# An antibody Fv against a cyanobacterial DUF4326 protein

The binder covers a mostly helical surface of a DUF4326 domain-containing protein from Cyanophyceae, where charged side chains lie beside leucine, isoleucine and tryptophan. All structures and binding effects here are computed, and none has been measured.

Target sequence: MNLQLMNGKVTGFVGKNKIYIGRENRRYQLAPSPLANPYVIGRDGNRTEIIAKYRLWLWHNIQHWQKTRELNPVIEELLNICERLSQGQSLIFTCWCSPKACHGEVLIRCVHWMMQQDFTS

Starting Fv: VH: EVQLVESGGVVVQPGGSLRLSCAASGFTFDDYLMSWVRQAPGKGLEWVSLIFGSGKDIYYADSVKGRFTISRDNSKNSLYLQMSSLRAEDTALYYCASGYFDVTINTPGTNDVWGKGTTVTVSS VL: DIQMTQSPSSLSASVGDRVTITCQASQVIFFNLNWYQQKPGKAPKLLIYDATNSQTGVPSRFSGSGSGTDFTFTISSLQPEDIATYYCQQGFSFVPTFGPGTKVDIK

This is the structural model for those sequences.
Amino acid sequence: MNLQLMNGKVTGFVGKNKIYIGRENRRYQLAPSPLANPYVIGRDGNRTEIIAKYRLWLWHNIQHWQKTRELNPVIEELLNICERLSQGQSLIFTCWCSPKACHGEVLIRCVHWMMQQDFTS
Amino acid sequence: EVQLVESGGVVVQPGGSLRLSCAASGFTFDDYLMSWVRQAPGKGLEWVSLIFGSGKDIYYADSVKGRFTISRDNSKNSLYLQMSSLRAEDTALYYCASGYFDVTINTPGTNDVWGKGTTVTVSS
Amino acid sequence: DIQMTQSPSSLSASVGDRVTITCQASQVIFFNLNWYQQKPGKAPKLLIYDATNSQTGVPSRFSGSGSGTDFTFTISSLQPEDIATYYCQQGFSFVPTFGPGTKVDIK
């Protein structure tokens, strides 16, 4: 599995094998990602706290899908990412915050775990 | 040097009240969620409560909900546990704990800094 | 709340033995599991976080594996200083819970 997290200001946000994972940004013409952190620094806590909240939020989406098989944009994007990686693609998540900690680190761990699972059942 | 020092544990009667304190030093206290964890004599670890850095996000174990109140004073680098309606089963060594070492492990239940604990005994 | 169980409740082994402790969650917690060591009279010490990651300064003989609901903690070669009680603990929710602990002794 080849999956990286890079700051889009450094590598560009869009391109072959790049997946933007941030919020809407009209200046850069970026649509909001379903994988964006719904928690905001200040409003919802400091950086560390909103990453903790994102971690729980993401896992609860996956858990809900495992119990109900109801698709939503979060699950659809995760499954698409897993399928592309299983086909041998190398992917780059692009965000705004690297090298500072961000939700992209949680996403990489989540995708790694999902790639180890049997999704056929 | 990173330290957490608990205080305030005493013998108290059932139905009584008690306030525990935890003094933190050697790290940026405001950044980290803090927890209280207790251990009854000869028993295992039981998580009691946690509080996020802002002081606004607070969670309790069902066994203490409504009787205990966690709070923090970030200006004094201090964590508190106000205990009321104390019961015999609240008898335990109470630890203060934090996820200091790495901001990515500063999540609920991941605690790499612990105090030595303060003992609360609820006895008639 | 998420219930955590551990097996065995206690064990006795010789120095140099491989020791294995298992932990099971009452629901899927993915990899959100920590392992703590508590020596008699001491505060708990975090050894393994997120199921498999060793905390800084933890000897290489300690390891964790598993995900989902079933987790394993291994001491590859038991040492006299490893006499302790070992706890698993889920960090999946904002109401973290511990397993009952596994007491490890030397024969």
């Amino acid at each position: 599995m080849n999956l990286q997290l890079m700051n889009g200001k450094v590598t560009g946000f869009v391109g072959k094998n790049k997946i933007y994972i941030g919020r809407e940004n009209r200046r850069y013409q970026l649509a909001p990602s379903p994988l964006a952190n719904p928690y905001v620094i200040g409003r919802d806590g400091n950086r560390t706290e909103i990453i903790a909240k994102y971690r729980l939020w993401l896992w609860h989406n996956i858990q809900h899908w495992q119990k109900t098989r109801e698709l939503n944009p979060v699950i659809e994007e995760l499954l698409n990412i897993c399928e592309r990686l299983s086909q041998g693609q190398s992917l780059i998540f692009t965000c705004w915050c690297s090298p500072k900690a961000c939700h992209g680190e949680v996403l990489i761990r989540c995708v790694h775990w999902m790639m180890q699972q049997d999704f056929t059942s | 040097e990173v330290q957490l020092v608990e205080s305030g544990g005493v013998v108290v009667q059932p139905g009584g009240s008690l306030r525990l304190s935890c003094a933190a030093s050697g790290f940026t206290f405001d950044d980290y969620l803090m927890s209280w964890v207790r251990q009854a004599p000869g028993k295992g670890l039981e998580w009691v409560s946690l509080i996020f850095g802002s002081g606004k996000d607070i969670y309790y174990a069902d066994s203490v909900k409504g009787r205990f109140t966690i709070s923090r004073d970030n200006s004094k680098n201090s964590l508190y546990l106000q205990m009321s309606s104390l019961r015999a089963e609240d008898t335990a060594l109470y630890y203060c704990a934090s996820g200091y070492f790495d901001v990515t492990i500063n999540t609920p239940g991941t605690n790499d800094v612990w105090g030595k604990g303060t003992t609360v005994t609820v006895s008639s | 709340d998420i219930q955590m169980t551990q097996s065995p409740s206690s064990l006795s082994a010789s120095v140099g033995d491989r020791v294995t402790i298992t932990c099971q969650a009452s629901q899927v917690i993915f990899f959100n599991l920590n392992w703590y060591q508590q020596k008699p009279g001491k505060a708990p010490k975090l050894l393994i976080y997120d199921a498999t990651n060793s905390q800084t300064g933890v000897p290489s003989r300690f390891s964790g594996s598993g995900s989902g609901t079933d987790f394993t903690f291994t001491i590859s070669s038991l040492q006299p200083e490893d006499i302790a009680t070992y706890y698993c603990q889920q960090g999946f929710s904002f109401v973290p819970t511990f397993g009952p602990g596994t007491k490890v002794d030397i024969k």

HC and LC mark the binder's heavy and light chains. Numbering is sequential along each chain and follows no antibody scheme. Each variant is built on the current lead, the best design so far, and compared with it.

## CDR-H2 and its partner loops

What happens with HC S54→K + HC T104→Y? The serine only grazes target E49, while the threonine rests against target E105.

Result: The variant ranks about level with the starting design, which remains the current lead. HC Y104 keeps the E105 contact, adds target A101 and hydrogen-bonds to the backbone of target C102. HC K54 merely brushes target G42 and E49. The added contacts bring no net predicted benefit.

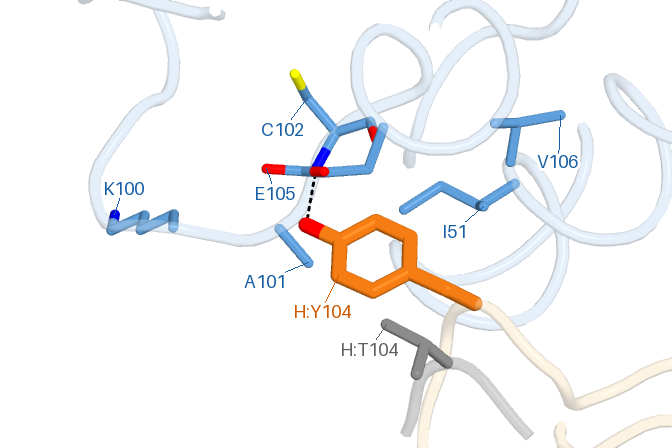
HC T104→Y near target A101, C102 and E105, with the old side chain in gray, the new one in orange and target residues in blue. Throughout, dashed lines are the polar contacts of just the one model drawn; a bond that most other predictions lack is treated as absent in the text.

How does HC S54→T + LC F31→T fare? The serine is again at the edge of target E49, and the CDR-L1 phenylalanine lies against target W59, R109 and W113.

Result: This pair comes out ahead in the prediction and becomes the current lead. HC T54 forms a backbone hydrogen bond to target E49, while LC T31 keeps only target W113. A better-seated CDR-H2 or a less crowded CDR-L1 could explain the gain, but the edits cannot be separated.

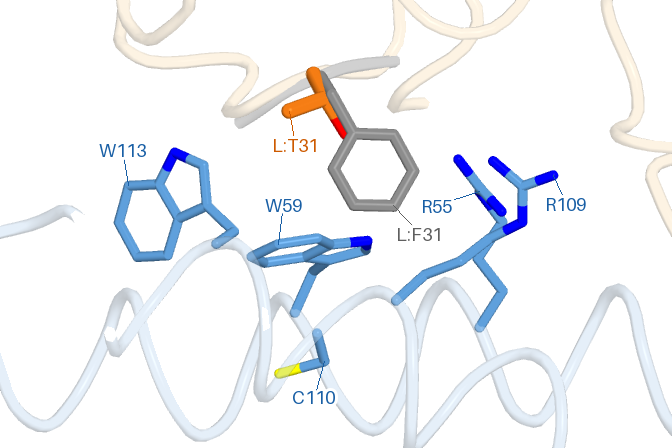
LC F31→T near target W59, R109 and W113.

What about HC T54→K + HC N106→R? The threonine holds that backbone bond to target E49, and the CDR-H3 asparagine has no stable partner.

Result: The variant ranks lower and is set aside. HC K54 trades the E49 bond for one to the backbone of target G42, and HC R106 just reaches target R55. Losing the bond may cost something, as may bringing two arginines together.

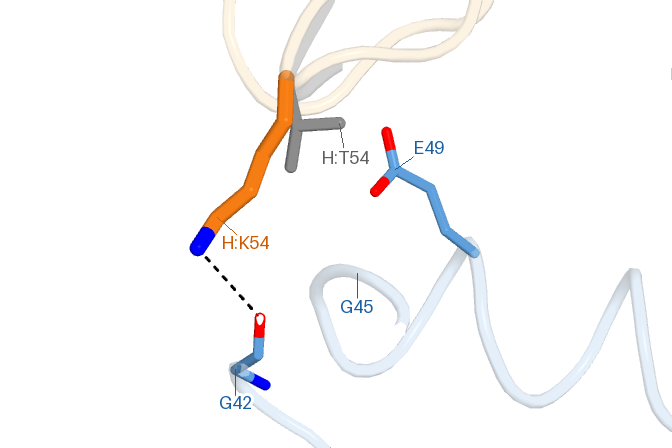
HC T54→K near target G42, G45 and E49.

Can polar side chains stand in for rings, as in HC F52→N + LC F92→D? The HC ring covers target E49 and K53, and the CDR-L3 ring meets target W59, H60 and Q63.

Result: These edits are predicted to destabilize the complex greatly and are dropped. HC N52 hydrogen-bonds to target E49 but leaves K53, and the backbone bond from HC T54 disappears. LC D92 hardly reaches target L56 and W59. A short, charged group probably suits that nonpolar patch poorly, though either edit may contribute.

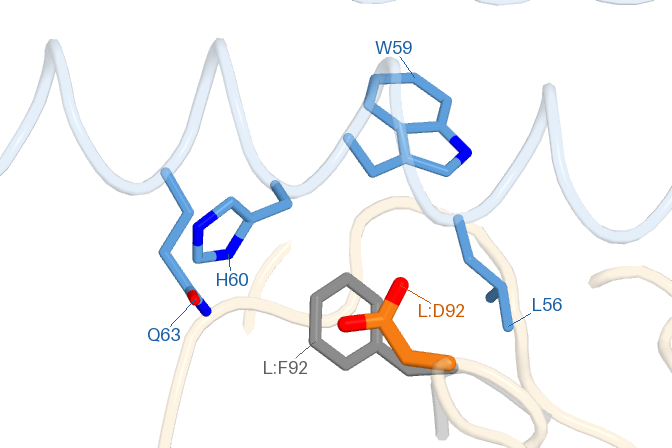
LC F92→D near target L56, W59, H60 and Q63.

What follows from HC D57→F + LC D50→V? Both aspartates make salt bridges, HC D57 with target K53 and LC D50, in CDR-L2, with target R55 and R109.

Result: The variant scores far below the current lead and is discarded. The model cannot place it reliably on the target, so its contacts are unknown. Leaving those positive charges without their acidic partners is a plausible cause, as is the added bulk at HC 57.

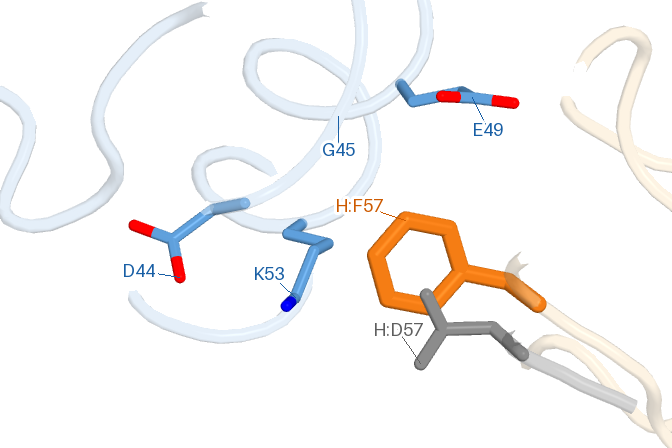
HC D57→F near target D44, E49 and K53.

## CDR-H1, CDR-L1 and the tryptophan patch

Does HC Y32→R matter? This CDR-H1 tyrosine makes no lasting contact with the target.

Result: The ranking is essentially unchanged, and the current lead stays. The arginine finds no partner either, which likely explains the indifference. Elsewhere, LC V28 gains a backbone bond to target Q63, and LC D50 loses its bridge to target R55.

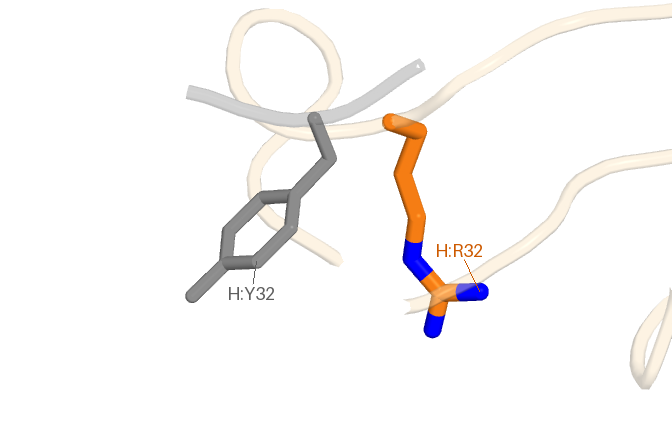
HC Y32→R, with no target residue near enough to draw.

What do LC F30→Y + LC T31→R do? The phenylalanine nestles among target W59, I62, Q63, Q66 and W113, and the threonine touches W113.

Result: The pair comes out behind in the prediction and is not kept. LC Y30 retains those neighbors and adds hydrogen bonds to target Q66 and the Q63 backbone, while LC R31 still touches W113. The contacts do not explain the decline. Partly burying a hydroxyl, or adding positive charge near the target's arginines, might be responsible.

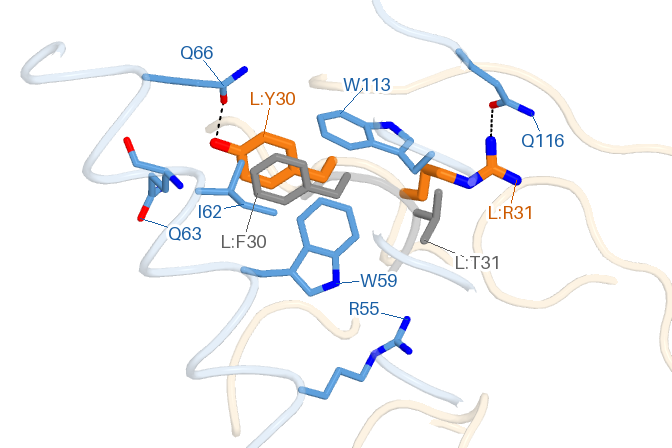
LC F30→Y + LC T31→R near target R55, W59, Q63, Q66 and W113.

And HC D31→Q + LC F30→L? The aspartate skims target N46 and T48, while the phenylalanine occupies the same broad site around target W59 and W113.

Result: The variant is predicted to diminish binding, so the current lead stands. LC L30 keeps the tryptophans but loses target I62, Q63 and Q66. HC Q31 gains a backbone bond to target N46, while the HC T54 bond to target E49 and the LC D50 bridge to target R55 vanish. Leucine may be too small for this site, although it is not tested alone.

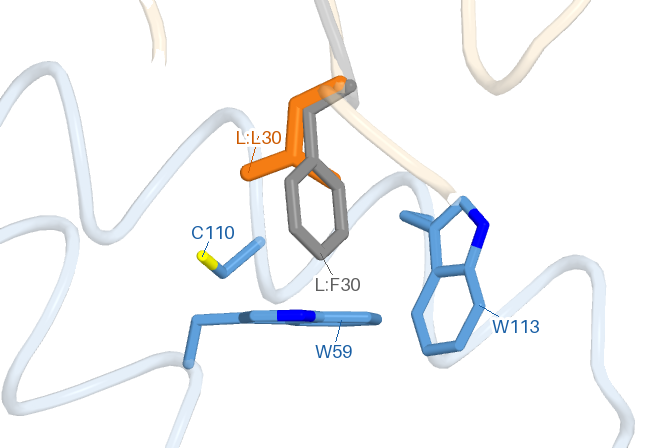
LC F30→L near target W59, C110 and W113, with the old binder overlaid on the new pose.

Where does HC N106→S + LC N32→F take the design? The HC asparagine has no steady partner, and the LC asparagine hydrogen-bonds to target R55.

Result: The variant scores far above the current lead and replaces it. LC F32 lies against target R55 and W59, and HC S106 makes a backbone hydrogen bond to R55. LC F92 picks up target L56 and releases Q63, while LC D50 gives up R55. An aromatic face suits both arginine and tryptophan, a likely source of the gain, but the serine may share the credit.

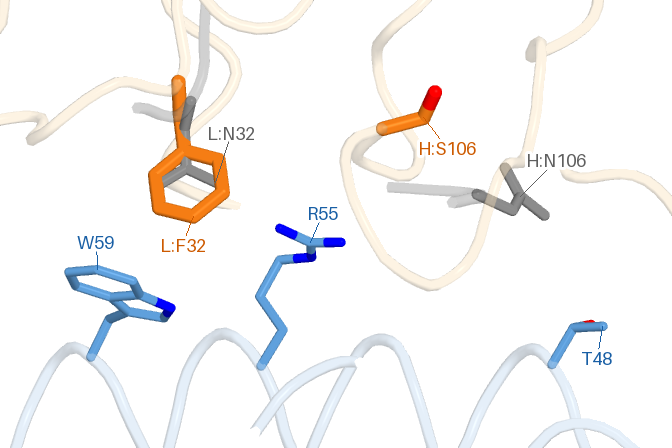
LC N32→F + HC N106→S near target T48, R55 and W59.

## The heavy-chain loops at the polar edge

What comes of HC G53→P + HC T104→Y? The CDR-H2 glycine bonds to target E49 through its backbone, and the threonine sits against target E105.

Result: The pair ranks about the same and is not adopted. Proline has no backbone NH to donate, and HC P53 packs against target E49 instead. HC Y104 stays on target E105, and LC D50 gains a bridge to target R109. Packing may make up for the lost bond.

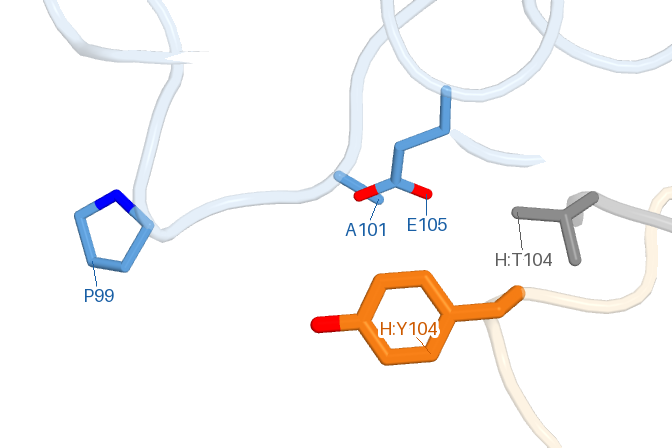
HC T104→Y near target P99, A101 and E105, with the old binder overlaid on the new pose.

What does HC D57→T do on its own? The aspartate forms a salt bridge with target K53.

Result: Predicted binding holds steady, and the current lead is retained. HC T57 leans on target K53 and hydrogen-bonds to both K53 and E49, while HC G53 and HC T54 lose their backbone bonds to E49. A neutral polar residue apparently suffices. This suggests that the earlier steep drop owes more to LC D50→V or to the bulk of HC F57.

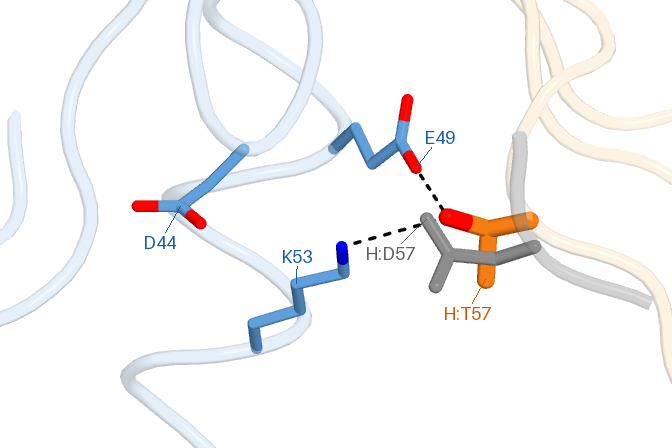
HC D57→T near target D44, E49 and K53.

Would the longer acid of HC D31→E make a difference? The aspartate has only glancing contact with target T48.

Result: The variant scores level with the current lead and is left aside. Glutamate touches T48 just as lightly, so the position seems too peripheral for the extra length to count.

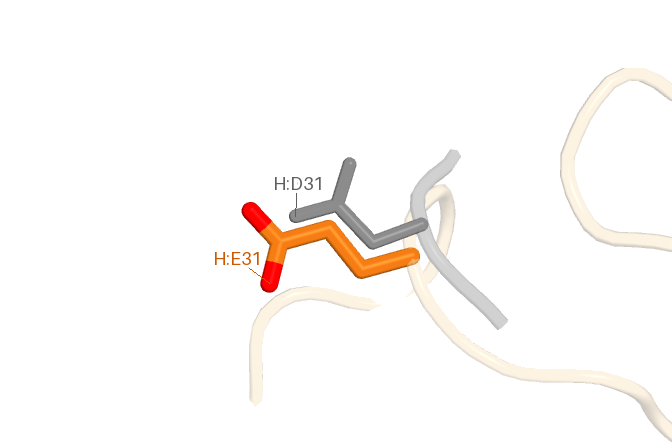
HC D31→E, with no target residue near enough to draw.

## The CDR3 loops along the helix

How does the interface respond to LC F94→L? This CDR-L3 ring spans target K53 and L56.

Result: The edit ranks lower and is not carried forward. Leucine keeps target L56 but loses K53, and neighboring LC F92 loses its own contact with L56. Nonpolar character alone seems insufficient, perhaps because the ring's breadth both covers the lysine and supports the loop.

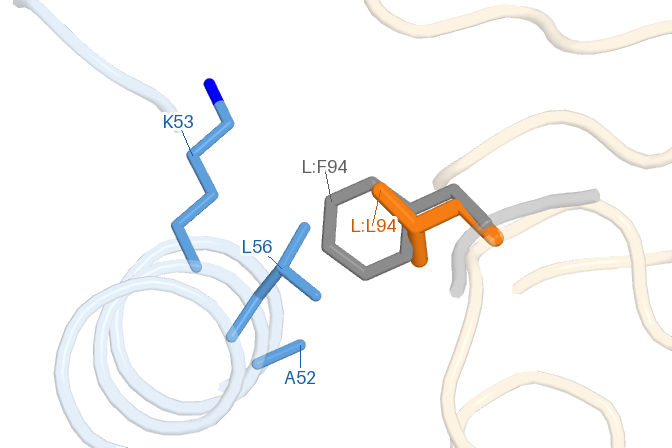
LC F94→L near target A52, K53 and L56.

What is the effect of HC V103→G + LC Q27→E? The CDR-H3 valine rests on target I51, and the CDR-L1 glutamine lightly touches target Q63.

Result: The prediction shows no clear change, and the current lead remains. HC G103 has no lasting target contact, while LC E27 hydrogen-bonds to target Q63. Either both effects are minor or they cancel.

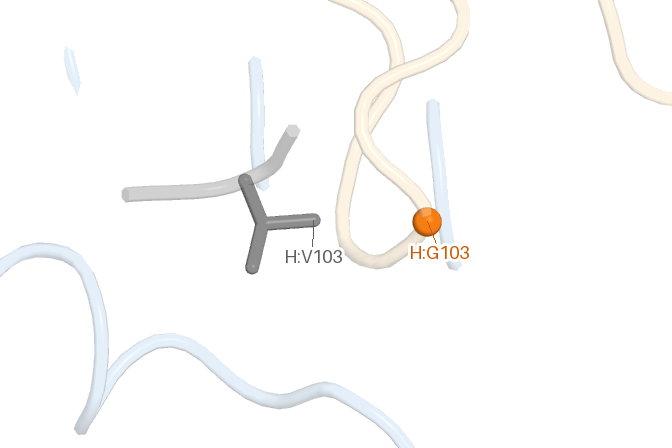
HC V103→G with the old binder overlaid on the new pose and no target residue near enough to draw.

## Around target E49

What happens with HC L33→F? This CDR-H1 leucine has no consistent contact with the target.

Result: The edit is predicted to boost binding, and the variant becomes the current lead. HC F33 settles against target T48, E49 and A52. With no accompanying edit, the gain belongs to this residue. The ring probably fills space over the small alanine that leucine cannot reach.

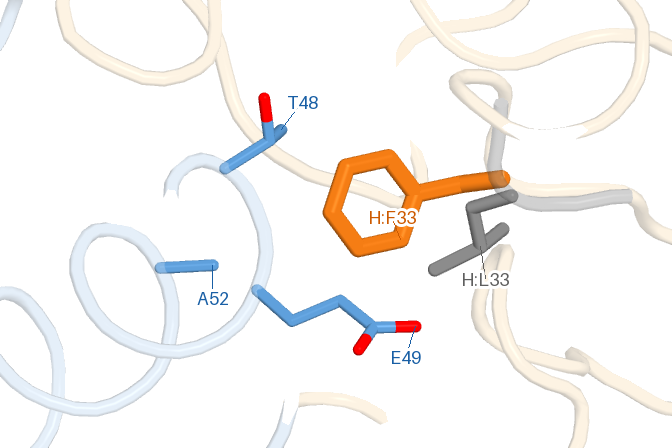
HC L33→F near target T48, E49 and A52.

How about HC F52→L + HC G55→K? The phenylalanine lies across target E49 and K53, and the glycine only skirts E49.

Result: The pair ranks alongside the current lead without displacing it. HC L52 keeps target E49 and loses K53, and HC K55 finds no partner. The ring at HC 52 looks dispensable here, which hints that LC F92→D drives the earlier large loss, although asparagine is a harsher replacement than leucine.

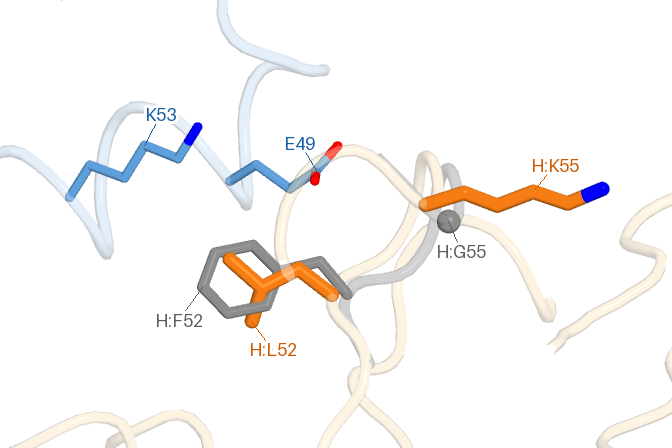
HC F52→L + HC G55→K near target E49 and K53.

## What this surface asks of a binder

The best design carries HC L33→F + HC S54→T + HC N106→S + LC F31→T + LC N32→F. It ranks far higher than the start, with a confidently predicted interface.

Final Fv: VH: EVQLVESGGVVVQPGGSLRLSCAASGFTFDDYFMSWVRQAPGKGLEWVSLIFGTGKDIYYADSVKGRFTISRDNSKNSLYLQMSSLRAEDTALYYCASGYFDVTISTPGTNDVWGKGTTVTVSS VL: DIQMTQSPSSLSASVGDRVTITCQASQVIFTFLNWYQQKPGKAPKLLIYDATNSQTGVPSRFSGSGSGTDFTFTISSLQPEDIATYYCQQGFSFVPTFGPGTKVDIK

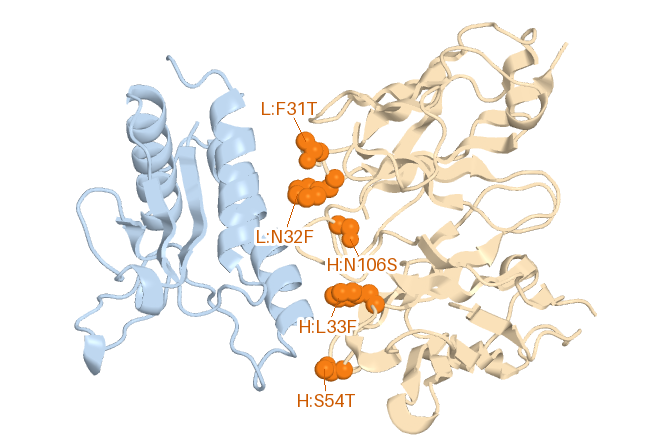
The final complex, with the target in pale blue, the binder in pale orange and side chains that differ from the start as orange spheres.

The predictions favor aromatic rings along the target helix. HC F33 covers target T48, E49 and A52, and LC F94 spans target K53 and L56. These have the cleanest support, each from a single edit. Paired edits also point to phenylalanine at LC 32 against target R55 and W59, at LC 92 against target L56, W59 and H60, and at LC 30 around target W59, I62 and W113.

Around the rings, the predictions favor modest polar side chains: threonine at HC 54 for target E49, aspartate or threonine at HC 57 for target K53, and probably aspartate at LC 50 for target R109. Small residues at LC 31 and HC 106 accompany gains, though neither is isolated. HC 31, 32 and 104 appear tolerant.

The predictions argue against shrinking the LC rings or replacing one with an acid and, less firmly, against arginine at LC 31 or HC 106. Extra hydrogen bonds alone are a poor guide on this surface, where the modelled preference is for broad, well-fitted packing.